# Side-chain replacements in a minibinder against a DUF4136 protein

The site on this target, a DUF4136 domain-containing protein from Bacteroidota, posed a mixed chemical problem. Its helices offered largely nonpolar surface, while nearby strands and loops carried charged and hydrogen-bonding groups. An 86-residue helical minibinder had to complement both. All structures and binding changes described here were computed, and none was measured.

Target sequence: MKQIWILSLAFALLSCNNQAGSDKQNTRQSKTAEPKSSKDSFKLDELLTAEMAAAILDRPAGKLDKKHNNSIGPADFHSCAYYFRTGQTKPRKVLGNTINVPDDEEVVLAQMKITSEEKFLSMYRSVSESEMAEAMKVVDRHLESVAKKQGLNDTVTHTAKKIATGLADGAVIYTDIPGVATQCRWNEKEQVLWVFQDGIQFKVSVHKGDDQQINQQKSIELARNILQKL

Starting binder: MSAELLFIFGLDLAIIMAGILHDGIKRGEELAEELFKSYPKNVLELFYDFIYDHLIDAAQKADPKNRKKIIDFYYKVKEAYEKAKK

In silico complex, binder last:
């Protein structure tokens, strides 16, 4: 398959499935928020240091691989991450194919941007199974319409539906986490903590292993450390 | 963003990816351009936020060779978005 990189993209999309809440037409484009230090990009590697990541993972700081995106895409989507390379892989199924992906430990601070509490709450909300089911009816009709319009054959349509079904599998669950910030929501599927305080949002995640409760606890600890530095 | 819009965004991205996978990158670029033309302008802004959340994150997780291809794909989708915005 010439385009094998698309399997990596599909894996990332299926692993990072994010649900946005309802939004109707920029009717409330209120920029009432007073940004704290929003004009320049945030210095994410100053906010999340190797020493902080090492403490979270219980690993030596000198053994962590730093990945800092400070140049790709808009500054609002930049990230700083630290990895402990375990040397292990996990099988993942993508589009009926099995690929092996690294199973490393990870600490991430990403997507720090200026926003409003209203936009945050609408972007990071739960989507019930019944709401998902209704949305899937729309997806089927849309796919049929696009297939006619663009002359998609059955192979392309089948693959597209497989990808889309994977994205829509199950309910989207955000759990409110009290005592961290003005708003703090845990996404169970992505294992990511979304945080809003003082007109600033960001996400953090910690992957220490398969114990989701430990990952959540360490993500909350990380979020508190980041908020102290803001 | 409603659940319907979220699924339409995901499906349209899946269609573009399926086109690339089976028919090559030029087909994916054509599909992106045509699909984004059908979006209302306010919906295009939400889709732009959606693609950054996912494509840039995917690029960060990919190995260096695949990262470059994902970034190249991102800029092609962005170009299609900018054309549709006009």
């Amino acid at each position: 398959m010439k385009q094998i990189w698309i399997l990596s993209l599909a894996f990332a999309l299926l692993s990072c499935n994010n649900q946005a809440g309802s939004d109707k037409q920029n009717t409330r484009q209120s920029k009432t928020a007073e940004p704290k230090s929003s004009k320049d990009s945030f210095k994410l590697d100053e906010l999340l240091t190797a020493e902080m990541a090492a403490a979270i993972l219980d690993r030596p700081a000198g053994k962590l691989d730093k990945k800092h995106n400070n140049s790709i895409g808009p500054a609002d989507f930049h990230s700083c991450a630290y990895y402990f390379r375990t040397g292990q892989t996990k099988p993942r199924k993508v589009l009926g194919n099995t690929i092996n992906v690294p199973d490393d430990e990870e600490v991430v601070l990403a997507q720090m941007k200026i926003t409003s509490e209203e936009k945050f709450l609408s972007m990071y909300r739960s989507v019930s199974e019944s709401e998902m089911a209704e949305a899937m009816k729309v997806v089927d009709r849309h796919l049929e319409s696009v297939a006619k319009k663009q002359g998609l054959n059955d192979t392309v349509t089948h693959t597209a539906k497989k990808i889309a079904t994977g994205l829509a599998d199950g309910a989207v669950i955000y759990t409110d986490i009290p005592g961290v910030a003005t708003q703090c929501r845990w996404n169970e599927k992505e294992q990511v903590l979304w945080v809003f305080q003082d007109g600033i949002q960001f996400k953090v995640s910690v992957h220490k292993g398969d114990d989701q409760q430990i990952n959540q606890q360490k993500s909350i600890e990380l979020a508190r450390n980041i908020l102290q530095k803001l | 963003m409603s659940a319907e819009l979220l699924f339409i965004f995901g499906l349209d991205l899946a269609i573009i990816m399926a086109g690339i996978l089976h028919d090559g990158i030029k087909r994916g670029e054509e599909l992106a351009e045509e699909l984004f033309k059908s979006y209302p302008k306010n919906v295009l802004e939400l889709f732009y936020d959606f693609i950054y959340d996912h494509l840039i994150d995917a690029a960060q997780k990919a190995d260096p060779k695949n990262r470059k291809k994902i970034i190249d794909f991102y800029y092609k989708v962005k170009e299609a978005y900018e054309k549709a915005k006009k």

## I15Y + A18Y + K69F

The mutant I15Y + A18Y + K69F ranked far worse than the start. Binder I15 had rested against target L143 and V146, binder A18 against target V156, T159 and A160, and binder K69 against target W5. With three aromatic rings in their place, no reliable binding arrangement emerged. Crowding between the helices was plausible, but no single replacement could be blamed.

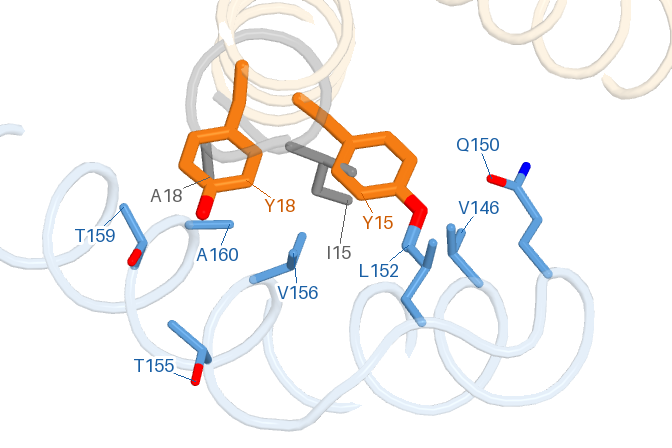
I15->Y and A18->Y near target V146, V156, T159 and A160, with old side chains gray, new ones orange and target residues blue. Dashes in these pictures mark polar contacts in a single prediction; the text follows the consensus of the predictions, so the two can differ.

## L21->K

With L21->K, the modelled interaction became much stronger. The leucine, on binder helix 1, had lain against target I6, whereas the lysine only grazed target F11 and T159. The binder repositioned: its D57 gained a hydrogen bond to target Q111, its F7 reached target M136, and its M17 exchanged target I6, A10 and L13 for A12. Since the lysine touched so little, the benefit probably came from this rearrangement. The mutant became the best design so far and the basis for subsequent replacements.

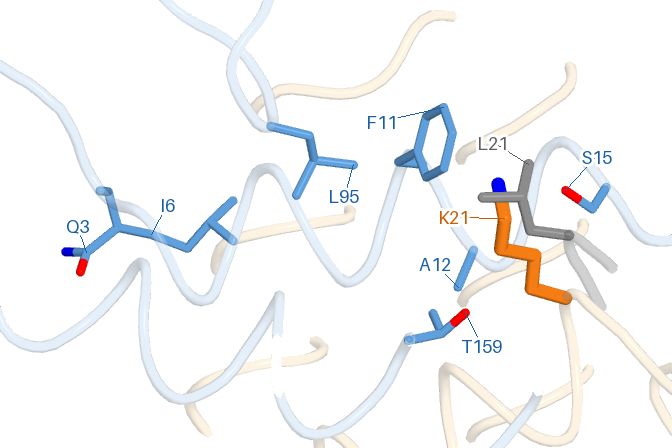
L21->K with target I6, F11 and T159.

## Q60->F

Q60->F was predicted to be very harmful. The glutamine, on binder helix 3, had touched target A110 and hydrogen-bonded to target K203. Phenylalanine lay against target K67 and N69 instead, and the displaced binder lost the bond from its D57 to target Q111. The position appeared to suit a flexible amide, which can accept a hydrogen bond from lysine, better than a rigid ring.

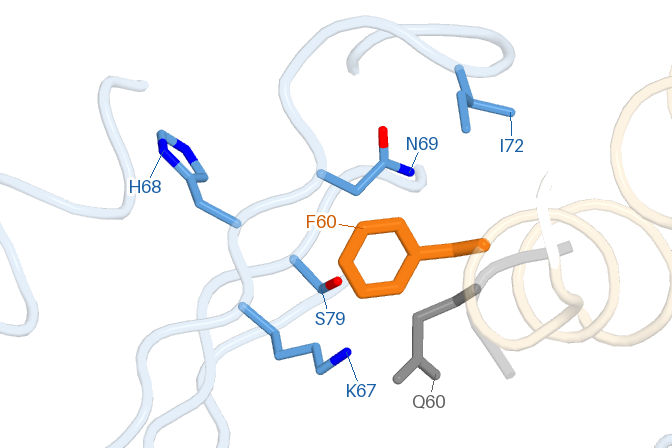
Q60->F near target K67 and N69, with the old binder laid onto the new pose.

## I56->V

Predicted affinity was lower with I56->V. Both side chains contacted target D76, F77 and Q111 from helix 3, but valine is one carbon smaller and may have filled the space less well. The binder also moved, losing contacts with target M136 and A12 and the hydrogen bond from its D57 to target Q111.

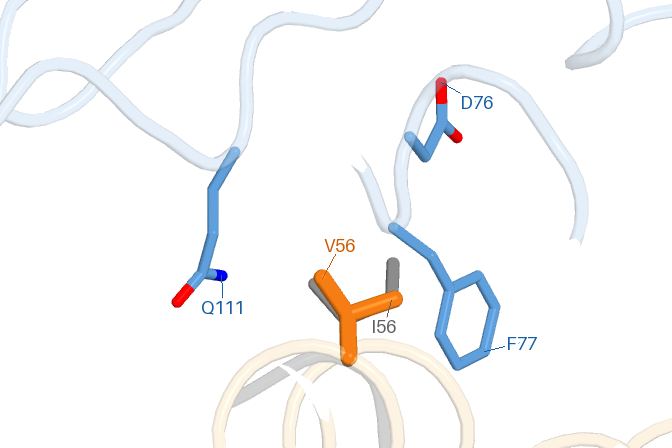
I56->V beside target D76, F77 and Q111.

## I20->L + D49->N + Y75->K

The combination I20->L + D49->N + Y75->K was predicted to bind much more weakly than the best design so far. Binder I20 had sat against target L13, which leucine hardly reached. Neutralizing binder D49 removed its salt bridge with target K119, and lysine did not preserve the contact of binder Y75 with target P74. New contacts with target L152 and N153 in the shifted complex evidently did not compensate, though the individual costs could not be separated.

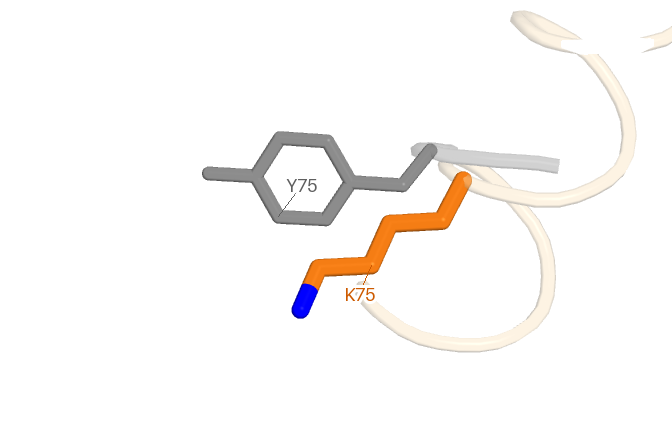
Y75->K, with the old binder laid onto the new pose and no target residue near enough to draw.

## E45->Q + Y52->W + D72->E

E45->Q + Y52->W + D72->E sharply weakened the modelled interaction. Binder Y52 had leaned on target D76 and F77 and hydrogen-bonded to the aspartate; the bulkier tryptophan merely brushed that aspartate. Binder position 45 lost a marginal contact with target K119, and position 72 had no stable partner in either form. As the binder moved, its L55 also left target F77. Tryptophan's bulk was a possible cause, but it was not tested alone.

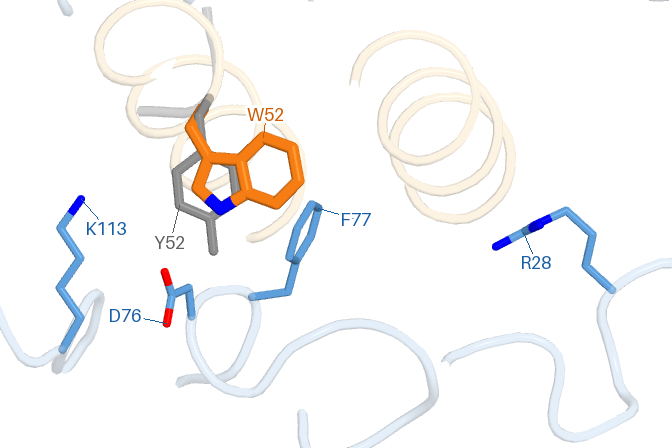
Y52->W near target D76, F77 and K113.

## L11->F

The L11->F mutant ranked worse. Leucine on binder helix 1 had nestled among target V139, H142, L143 and A164. Phenylalanine kept target V139 and A164 and reached M136, but gave up H142 and L143. The accompanying shift put binder D57 near target E190, a like charge. A flat ring apparently fitted this patch less well than leucine, although both are hydrophobic.

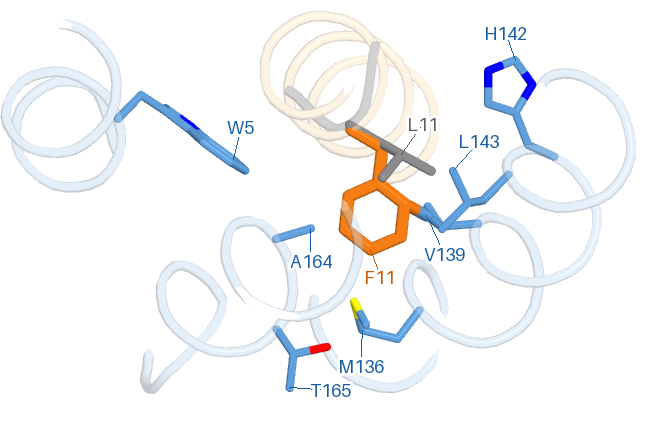
L11->F among target M136, V139, H142, L143 and A164.

## Y52->I

Y52->I was predicted to be harmless, ranking about level with the best design so far, and was not carried forward. Isoleucine lost the tyrosine's contacts with target D76 and F77, including the hydrogen bond. The repositioned binder may have compensated elsewhere, for instance through a new hydrogen bond from its D53 to target Y124. The bond from binder D57 to target Q111 vanished here too, so its loss alone was unlikely to explain the earlier declines.

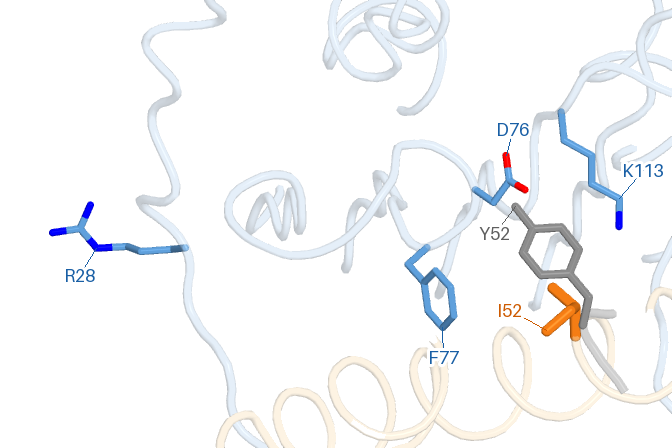
Y52->I near target D76, F77 and K113.

## A18->I + Y48->A + E79->Q

Predicted affinity fell steeply with A18->I + Y48->A + E79->Q. Of the three binder residues, only A18 had made steady contact, against target V156, T159 and A160. The mutant could not be placed reliably on the target, as had happened with the mutant containing A18->Y. Together they suggested room for only a small side chain, although neither isolated the position, and losing binder Y48 could also have disturbed the fold.

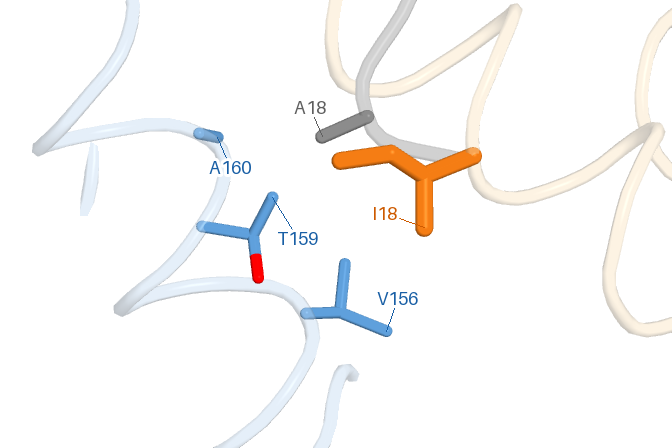
A18->I with target V156, T159 and A160.

## L11->I + I20->Y + R67->Y

L11->I + I20->Y + R67->Y ranked far worse. Isoleucine at binder position 11 traded target H142 for A160. Tyrosine at position 20 left target L13 and only skimmed target C16, while position 67 stayed against target I72. The binder shifted as well. Altered shape along helix 1 may have mattered, but the three effects were entangled.

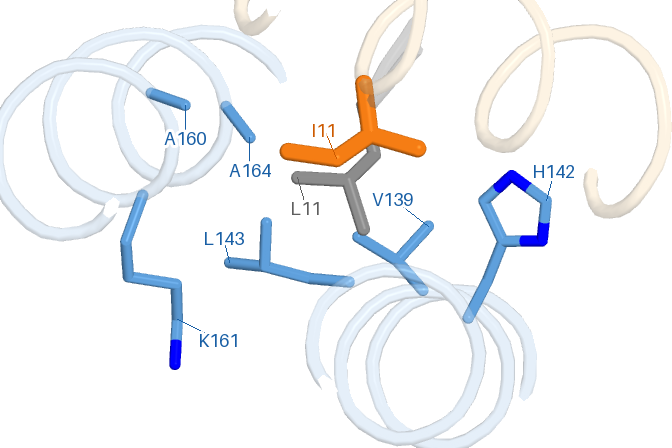
L11->I among target V139, H142, L143, A160 and A164.

## F7->G + E34->A + D53->E

The mutant F7->G + E34->A + D53->E was predicted to bind more tightly. Glutamate at binder position 53 kept the aspartate's salt bridge to target K113 and, being one methylene longer, also touched target M123 and hydrogen-bonded to target Y124.

The other replacements removed contact. Binder F7 had covered target M132, A135, M136 and A168, whereas glycine scarcely met that helix, and alanine at position 34 retained little of the contact with target Q150. The glutamate's reach was an attractive explanation, but removing the bulky ring might also have helped the helices settle. All three replacements joined L21->K in the best design so far.

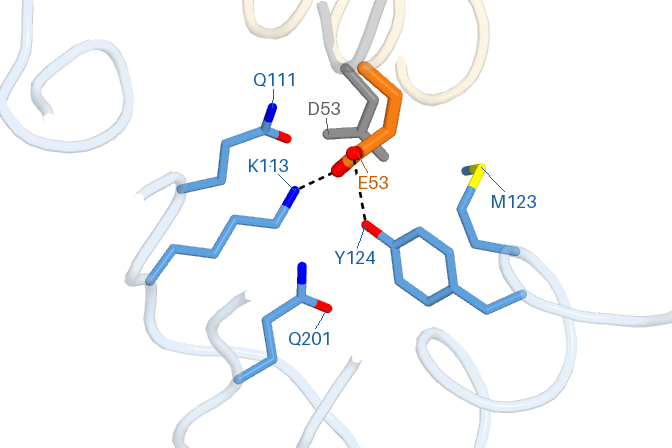
D53->E with target K113, M123 and Y124.

## L11->E + D23->L + I56->V

The modelled interaction became much weaker with L11->E + D23->L + I56->V. Glutamate at binder position 11 kept leucine's neighbors, target V139, H142 and L143, so a charge now sat in largely nonpolar surroundings, probably at a cost in lost hydration. Leucine at position 23 met target V156 more fully than aspartate had, while valine at position 56 lost target D76. Valine had already ranked worse alone, so the glutamate could not take all the blame.

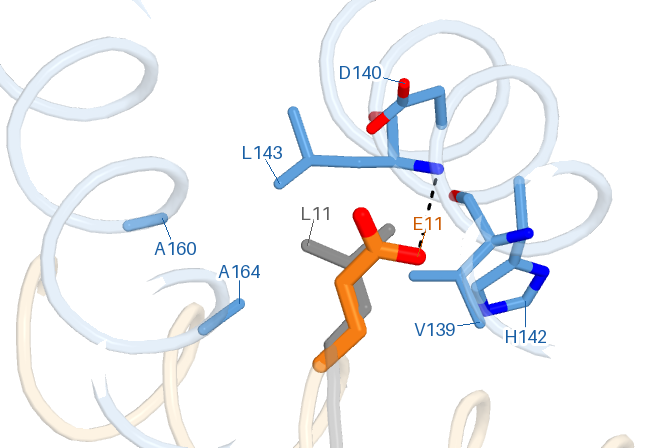
L11->E among target V139, H142 and L143.

## I56->V

Made alone on the updated best design so far, I56->V was again predicted to be harmful. Valine retained target D76, F77 and Q111, and the binder stayed in place, although its I20 lost target C16. The contacts offered little explanation, but the same result in two backgrounds suggested that isoleucine's extra carbon improved the fit.

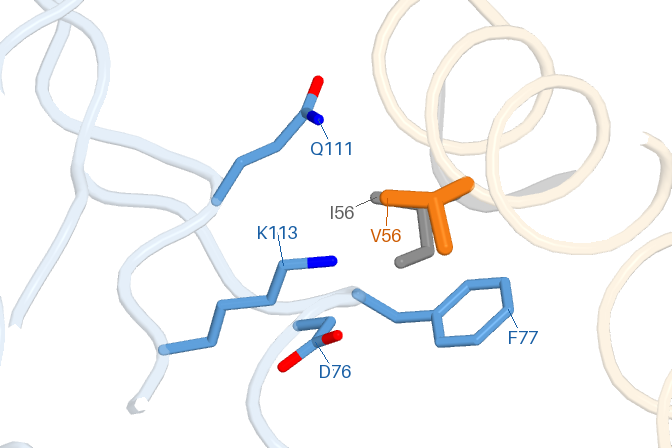
I56->V beside target D76, F77, Q111 and K113.

## F50->W + K65->L + N66->S

F50->W + K65->L + N66->S lowered predicted affinity. Binder position 50 went from no lasting contact to a light touch on target W5 and M123. Position 65 remained without a partner, and serine at position 66 lay against target L14 as asparagine had. Binder K76 even gained a salt bridge with target D23, so the contacts did not account for the decline.

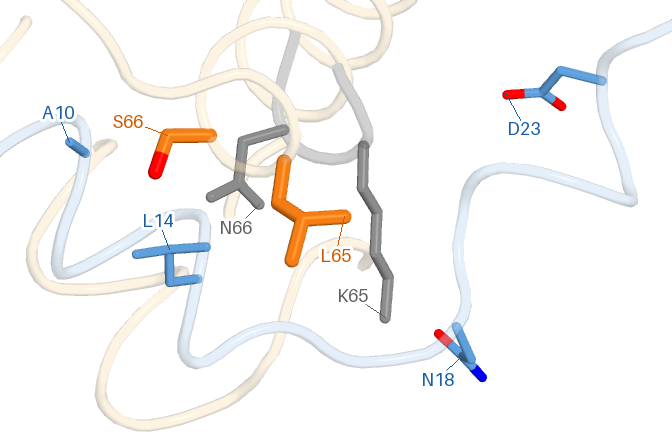
N66->S and K65->L near target L14, N18 and D23.

## A14->Y + A58->V + Q60->H

A14->Y + A58->V + Q60->H was predicted to bind far more weakly. Binder A14 had fitted against target A160, I163 and A164; tyrosine kept only I163 of these and met target W5 and S8. Valine at position 58 retained target L9 and A10. Histidine at position 60 exchanged hydrogen bonds to target Q111 and K203 for one to the backbone of target F77. The binder moved, and its L11 lost target H142. Either crowding at position 14 or the altered hydrogen bonding could have contributed, the latter echoing Q60->F.

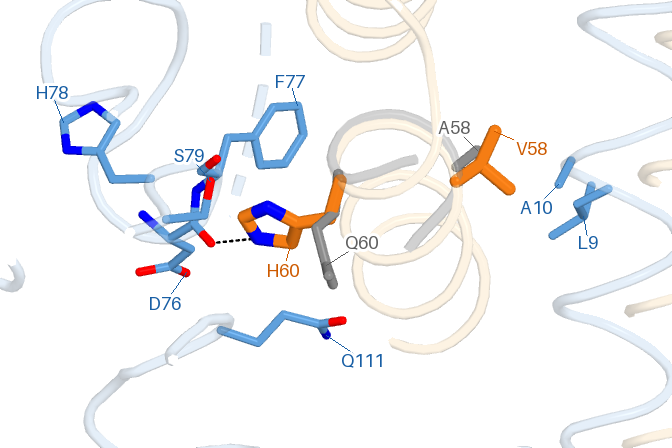
Q60->H and A58->V with target L9, A10, F77, H78 and Q111.

## The final design

The best design overall carried F7->G + L21->K + E34->A + D53->E. It ranked far better than the start, and its interface was predicted with confidence.

Final binder: MSAELLGIFGLDLAIIMAGIKHDGIKRGEELAEALFKSYPKNVLELFYDFIYEHLIDAAQKADPKNRKKIIDFYYKVKEAYEKAKK

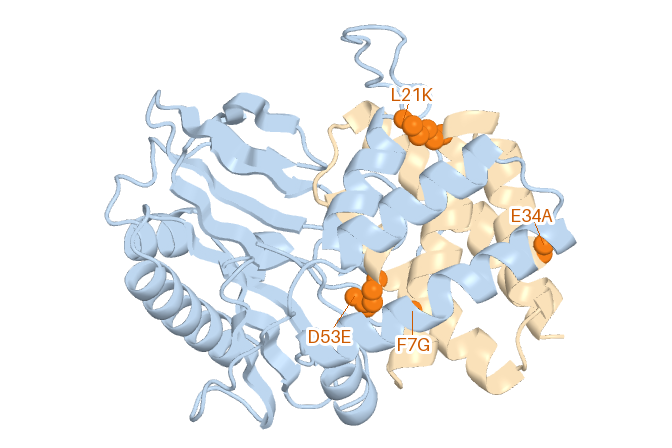
The whole final complex, with the target pale blue, the binder pale orange and side chains that differ from the start as orange spheres.

## What this target wants from a binder

On binder helix 1, the predictions favored nonpolar side chains of matched size: leucine at 11 against target V139, H142 and L143 and, on evidence from combined replacements only, isoleucines at 15 and 20 and alanines at 14 and 18. Lysine was strongly preferred to leucine at 21, and position 7 did not need a ring in the final combination.

On binder helix 3, they favored isoleucine at 56 against target F77 and glutamine at 60 bonding to target Q111 and K203. The best design also paired acidic residues at 49, 53 and 57 with target K119, K113 and K203, while its tyrosine at 52 had proved replaceable by isoleucine.

The predictions argued against rings at binder positions 11 and 60 and against shortening position 56. More tentatively, they disfavored charge at 11 and added bulk at 14 or 18.